# Minibinder variants against an HxlR family transcriptional regulator

The target is a transcriptional regulator of the HxlR family.

Target sequence: MEVTERPARFDAFAANCPSRRLLDTIGDKWASLVIVALGLTGRMRYSELSARIAGVSQKMLTQTLRHLERDGLVSRTVTPSVPVRVDYELTPLGRSLLGIMRHLKEWAEEHMPEVDRARAEYDRR

Starting minibinder sequence: SSEEAEREFQRQRQELFEFFDRSQERGDRQIRRAERIVERAEASGSEERIRRGKRRAGRIVFLALARAAADDFALAEGLERLQKAHDS

This is the structural model for those sequences.
């Protein structure tokens, strides 16, 4: 259910628009990769995420996870063992976003060859 | 041998991150194109041209996000598969 009846303007190119904040999240490849990795594996320790996403520095991964937690997309659980254990997983909101991303993926896999062919034909005119 | 297996792991991993870089570059180009379209439309001062520009830019962004989503899943699945093979 979309909030299509609200009078507020959603403009992805206006600063601080809710639609722009969503675009920033989905368009951030590190955030997207974390969301998908958690979706595929489920609950993961910080060390497991770090090992999986080796192209991400520890600082970048930590900042990405903090932003996702702040946005309510990922939850962080601290277990006061020795050593301290930190786990991450998608929240229900994060799973909802992953669902949207999965639909985009499926659409792309099904239709992008057709889109690419149409563009090539148009460009030959 | 263990050394050969580690070299193969690192080679395949490098290929996945090269794929990631190309996907990121493609997405960035499309976002910049969409932004330029909106900027040009807004400079016109015409509400009609602004609406058309934003719709066109929106379609460009949607297609870029759809392609990026497919790439993100492929990369995440590839990294998971590669790590599992390495750990076994």
């Amino acid at each position: 259910m979309e909030v299509t009846e609200r009078p507020a303007r959603f403009d992805a190119f206006a600063a601080n628009c809710p639609s722009r904040r969503l675009l920033d999240t989905i368009g951030d490849k590190w955030a997207s990769l974390v969301i998908v990795a958690l979706g595929l594996t489920g609950r993961m320790r910080y060390s497991e995420l770090s090992a999986r996403i080796a192209g991400v520095s520890q600082k970048m991964l930590t900042q990405t996870l903090r932003h996702l937690e702040r946005d309510g997309l990922v939850s962080r659980t601290v277990t006061p063992s020795v050593p301290v254990r930190v786990d991450y997983e998608l929240t229900p909101l994060g799973r909802s976003l992953l669902g949207i991303m999965r639909h985009l993926k499926e659409w792309a896999e099904e239709h992008m060859p057709e889109v690419d062919r149409a563009r090539a034909e148009y460009d030959r005119r | 041998s263990s050394e050969e297996a580690e070299r193969e792991f690192q080679r395949q991993r490098q290929e996945l991150f090269e794929f990631f870089d190309r996907s990121q570059e493609r997405g960035d180009r499309q976002i910049r194109r969409a932004e330029r379209i909106v900027e040009r439309a807004e400079a016109s001062g015409s509400e009609e041209r602004i609406r058309r520009g934003k719709r066109r830019a929106g379609r460009i962004v949607f297609l870029a996000l759809a392609r990026a989503a497919a790439d993100d899943f492929a990369l995440a699945e590839g990294l998971e598969r590669l790590q599992k093979a390495h750990d076994s």

All structures and binding effects described here are computed predictions, and none has been measured.

## Val38Ile and Phe73Lys

The first variant replaces binder Val38, which rests against target Phe13, and binder Phe73, which sits among target Val36, Leu98, Met101, Arg102 and Lys105. Predicted binding is greatly reduced, so the starting design remains the running best. No reliable binding arrangement emerges. Putting charged lysine in a largely nonpolar pocket is the likelier cause, although the swaps are not separated.

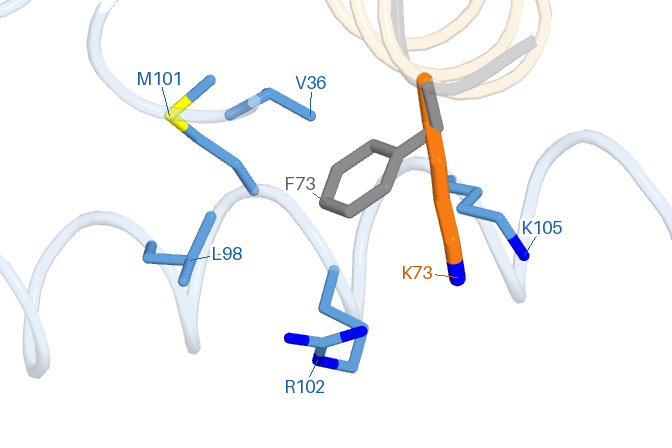
Phe73Lys overlaid on the earlier pose, with the old side chain gray, the new one orange, and target Val36, Leu98, Met101, Arg102 and Lys105 blue. The close-ups each come from a single predicted structure, whose polar contacts are dashed; the text counts only contacts that most of the models share.

## Ala68Tyr and Glu80Thr

Binder Ala68 has no steady partner, while Glu80 hydrogen-bonds to target Thr41 and lies against Arg52. Swapping both gives a poorer predicted binder. Tyr68 reaches target Gly27, and Thr80 hydrogen-bonds to Arg52 but not Thr41. Losing glutamate's reach and charge may outweigh anything the new ring adds.

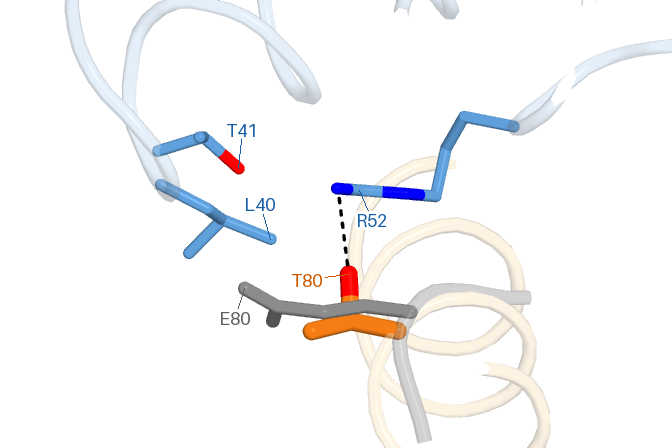
Glu80Thr beside target Leu40, Thr41 and Arg52.

## Arg67Lys and Glu77Met

Binder Arg67 touches target Met112 and forms a salt bridge with Asp116, while binder Glu77 meets target Leu40. These swaps are expected to reduce affinity sharply, and the binder can no longer be placed with confidence. Lysine keeps the charge but may miss arginine's hydrogen-bond geometry, though the methionine could also be responsible.

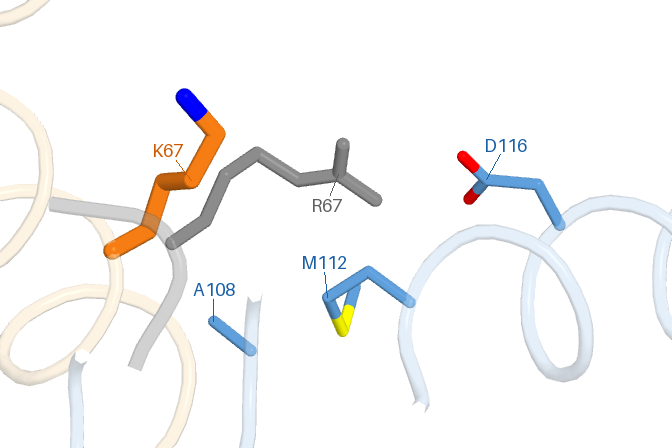
Arg67Lys overlaid on the earlier pose, with target Ala108, Met112 and Asp116.

## Phe62Leu and Ala76Leu

Before these swaps, binder Phe62 lies against target Leu104 and Trp107, and binder Ala76 against target Val36. The pair is predicted to destabilize the complex. Leu76 adds target Leu33, Ala37, Leu40 and Arg52, but Leu62 holds no steady contact, and binder Phe73 slips away from target Leu98. The missing aromatic ring plausibly costs more than the added contacts return.

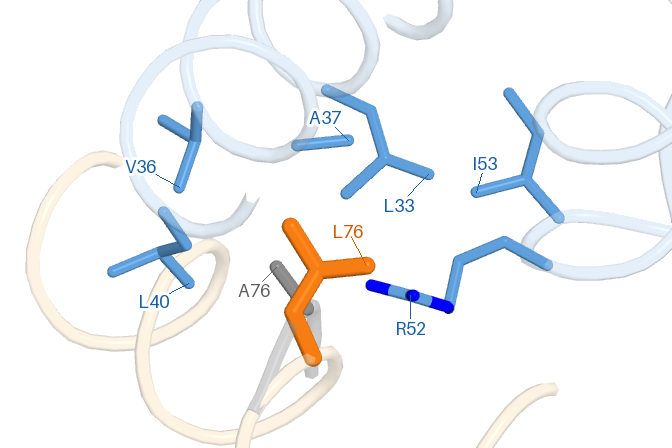
Ala76Leu among target Leu33, Val36, Ala37, Leu40, Arg52 and Ile53.

## Leu79Val

This swap shortens binder Leu79, which only grazes target Leu33 and Arg52. The variant is a far poorer predicted binder, with no dependable placement on the target. Such light contacts do not explain the loss, though valine's weaker preference for helices may contribute.

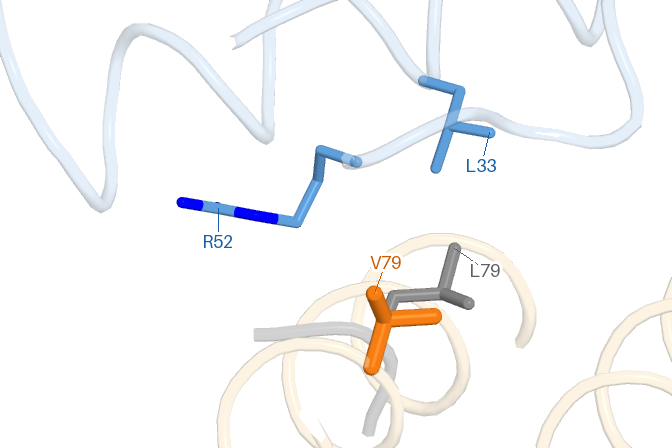
Leu79Val overlaid on the earlier pose, near target Leu33 and Arg52.

## Gly27Phe and Asp72Ile

Binder Gly27 makes no lasting contact, and binder Asp72 just brushes target Ser32, Leu33 and Val36. With both replaced, predicted binding is improved, and the variant becomes the running best. Phe27 meets target Leu23 and Gly27, while Ile72 settles against target Ser32 and Val36. Filling a gap and removing a charge from a mostly nonpolar patch could each help.

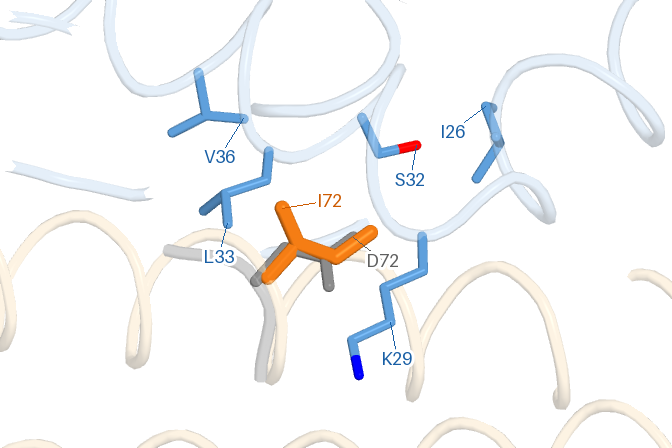
Asp72Ile with target Ile26, Lys29, Ser32, Leu33 and Val36.

## Leu63Val and Leu79Lys

In the new running best, Leu63 contacts target Trp107, Met112 and Val115, and the binder's Leu79 rests on target Leu33 and Arg52. Changing both is predicted to destabilize the complex severely. No convincing bound structure results, perhaps because valine underfills one nonpolar patch while lysine brings positive charge near target Arg52.

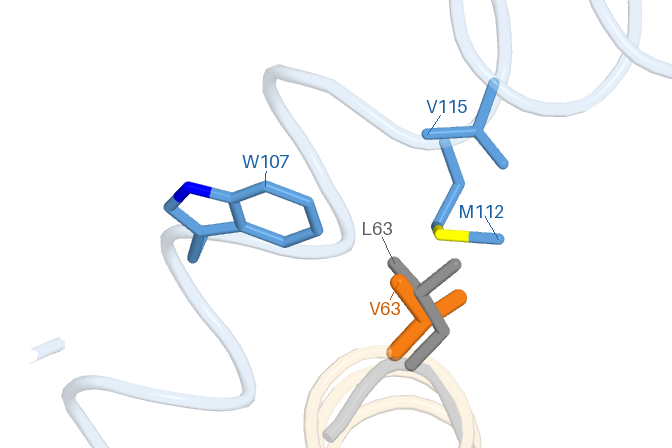
Leu63Val beside target Trp107, Met112 and Val115.

## Phe73Ala

Here binder Phe73 alone is changed, in its pocket of target Val36, Leu98, Met101, Arg102 and Lys105. Predicted binding is drastically reduced, and the binder's position becomes uncertain. Since alanine adds no charge, losing the ring appears sufficient, which also fits the earlier lysine variant.

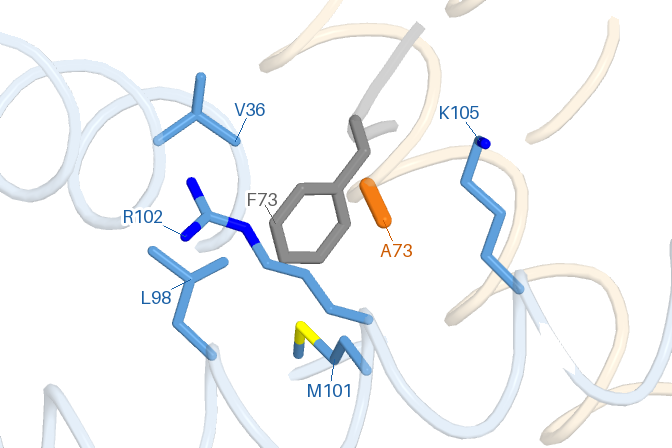
Phe73Ala among target Val36, Leu98, Met101, Arg102 and Lys105.

## Gln83Val

Valine replaces binder Gln83, which skims target Ala51 and Arg52. Predicted binding is essentially unchanged, and the swap is not kept. Val83 leans on target Arg52 and binder Ala66 gains target Trp107, but these contacts seem to add little.

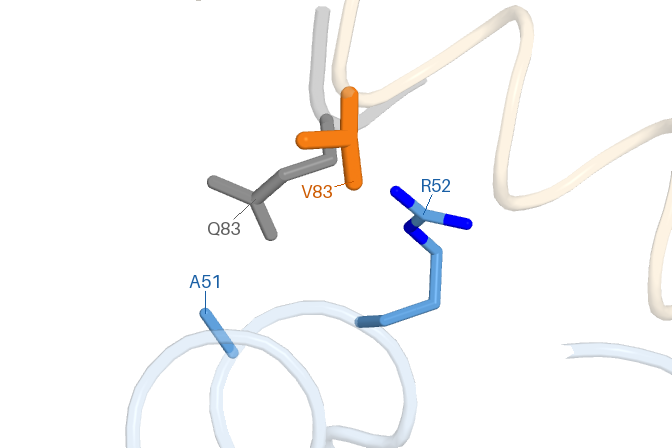
Gln83Val near target Ala51 and Arg52.

## Ala34Met and Phe62Arg

This variant alters binder Ala34, next to target Phe13, and binder Phe62, next to target Leu104 and Trp107. It is a much poorer predicted binder. Met34 retains Phe13, whereas Arg62 finds no steady partner. Binder Val61 also loses Phe13. As with Phe62Leu, the loss of aromatic packing is a likely cause, though neither variant isolates it.

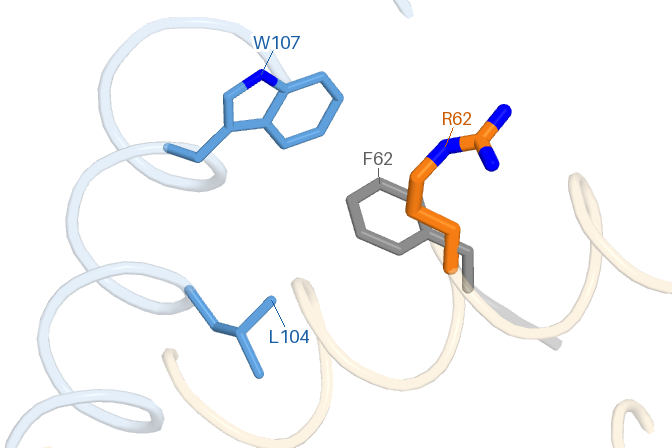
Phe62Arg beside target Leu104 and Trp107.

## Asp21Val and Arg55Glu

Binder Asp21 forms a salt bridge with target Lys29, while binder Arg55 has no regular target contact. Replacing them is expected to reduce affinity. Neither new residue engages the target. The broken salt bridge is the simplest explanation, but the charge reversal could act indirectly.

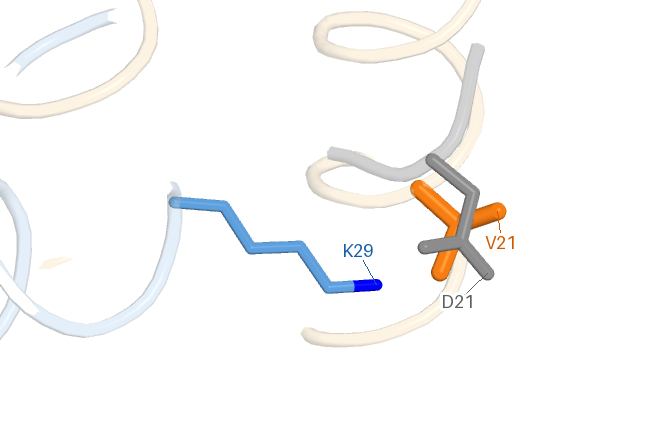
Asp21Val with target Lys29.

## Ile72Val

Binder Ile72, against target Ser32 and Val36, is shortened by one carbon. The result is a better predicted binder and the new running best. Val72 keeps both partners and adds target Leu33, suggesting that a compact nonpolar side chain seats more closely here.

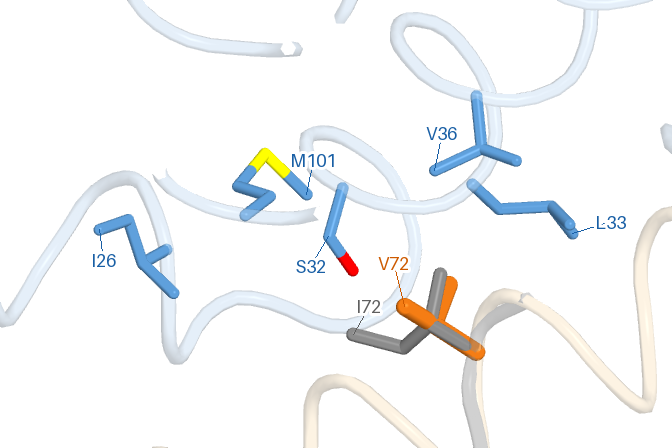
Ile72Val among target Ile26, Ser32, Leu33, Val36 and Met101.

## Glu42Trp

Tryptophan replaces binder Glu42, which lies near the like charge of target Asp11. Predicted affinity stays about level, and the running best stands. Trp42 makes no persistent contact, and the repulsion it removes is probably weak.

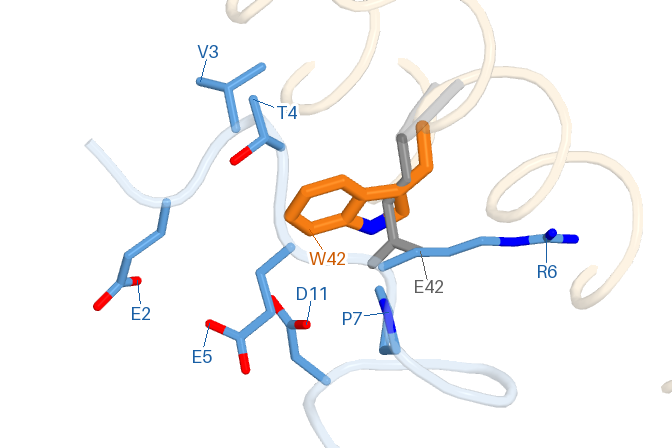
Glu42Trp with target Asp11 and the stretch from Glu2 to Pro7.

## Phe20Ala and Ala68Phe

Binder Phe20 rests on target Lys29 and Leu33, while binder Ala68 still lacks a partner. Exchanging their side chains is expected to enhance affinity greatly, and both swaps are carried forward. Ala20 hardly reaches Lys29, but Phe68 spreads across target Ile26, Gly27, Asp28 and Lys29. Binder Glu80 gains a salt bridge to target Arg52, and binder Leu79 trades target Leu33 and Arg52 for Ile53. A ring may cover this surface better from the second helix, with Ala20 making room. The earlier Tyr68 variant retains Phe20 and lacks Glu80, either of which could explain the contrast.

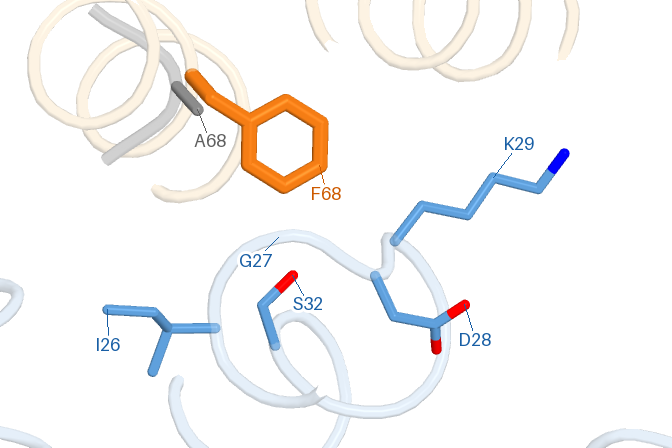
Ala68Phe with target Ile26, Gly27, Asp28, Lys29 and Ser32.

## Arg13Gln and Leu79Phe

Binder Arg13 hydrogen-bonds to the backbone of target Ala51 and Arg52, and binder Leu79 touches target Ile53. Swapping both leaves predicted binding much the same, so neither swap is retained. Gln13 bonds to the backbone of target Ala54 instead, and Phe79 meets target Leu33, Arg52, Ile53 and Ala54. Contacts lost by binder Phe17, Val72 and Glu77 may offset the gains.

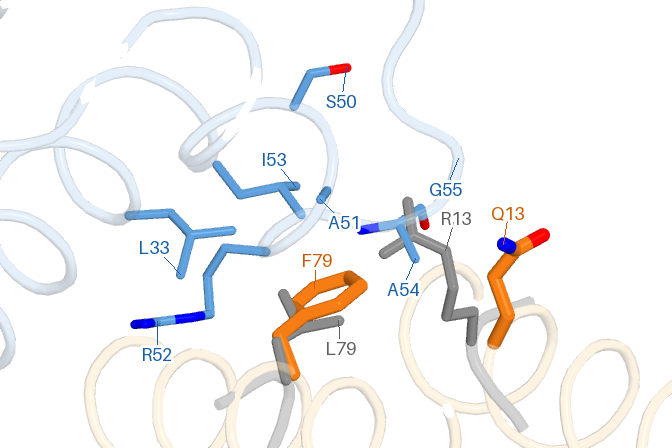
Arg13Gln and Leu79Phe with target Leu33 and Ser50 through Gly55.

## Arg13Asp and Leu75Ile

Binder Arg13, with its backbone hydrogen bonds, now changes along with Leu75, which contacts target Leu33. Little change in affinity is expected, and the running best holds. Asp13 only brushes target Ala54 and Gly55, Ile75 keeps Leu33, and binder Glu80 loses its salt bridge. Those lost polar interactions therefore seem dispensable here.

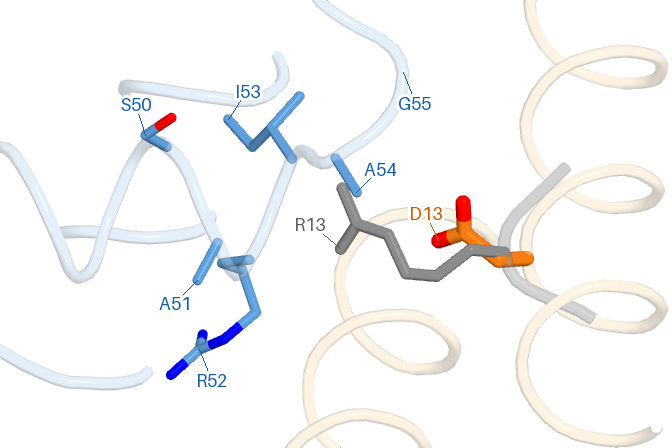
Arg13Asp beside target Ser50 through Gly55.

## Phe27His and Ala76Tyr

Binder Phe27 lies on target Gly27, and binder Ala76 on target Val36. The variant is a comparable predicted binder and is not adopted. His27 preserves the glycine contact. Tyr76 reaches target Leu33, Val36, Ala37, Leu40 and Ile53 and hydrogen-bonds to Thr41. Binder Glu77 and Leu79 lose Leu40 and Ile53 respectively, so tyrosine may largely take over its neighbours' work.

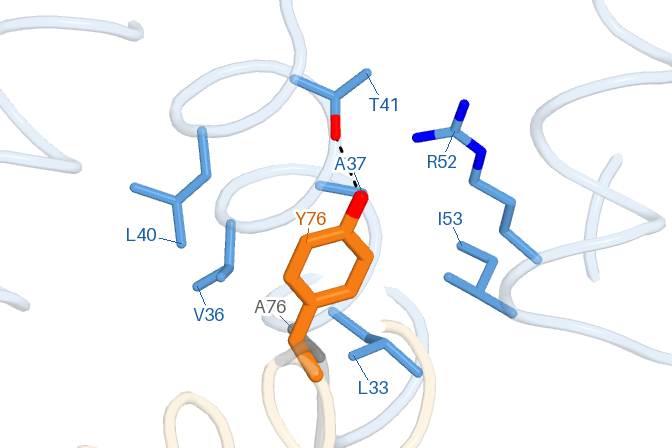
Ala76Tyr among target Leu33, Val36, Ala37, Leu40, Thr41, Arg52 and Ile53.

## Phe20Ala, Gly27Phe, Ala68Phe and Asp72Val together

The best design overall combines these four swaps and is a far better predicted binder than the start.

Final sequence: SSEEAEREFQRQRQELFEFADRSQERFDRQIRRAERIVERAEASGSEERIRRGKRRAGRIVFLALARFAADVFALAEGLERLQKAHDS

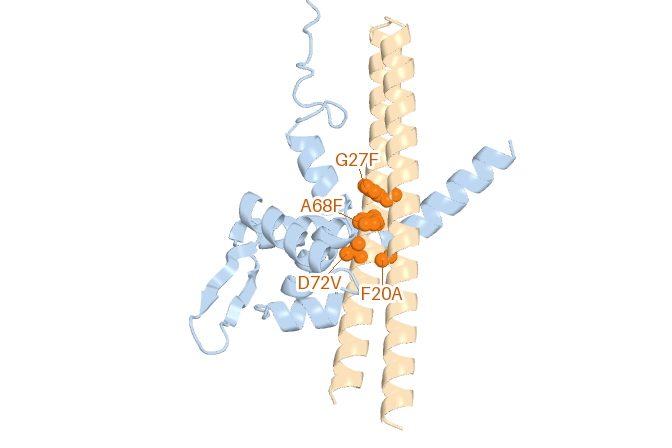
The final complex, with the target pale blue, the binder pale orange and side chains that differ from the start as orange spheres.

## What the target wants from a binder

The predictions favor a nonpolar face on the binder's second helix. The clearest requirement is Phe73, filling the pocket around target Val36, Leu98 and Met101. Paired swaps also support Phe62 and Leu63 near target Trp107, and Phe68 over target Ile26 to Lys29, accompanied by a small Ala20. Binder position 72 does best with compact valine, while position 79 accepts leucine or phenylalanine but fares badly with valine.

Around this core, the predictions tentatively favor keeping binder Asp21, Arg67 and Glu80 opposite target Lys29, Asp116 and Thr41 respectively, and a ring at binder position 27. Binder positions 13, 42 and 83 appear tolerant, and extra bulk at 76 brings no clear gain. The changes to avoid are those that strip the rings from binder positions 62 and 73, shorten Leu63 or Leu79, or put charge into these nonpolar sites.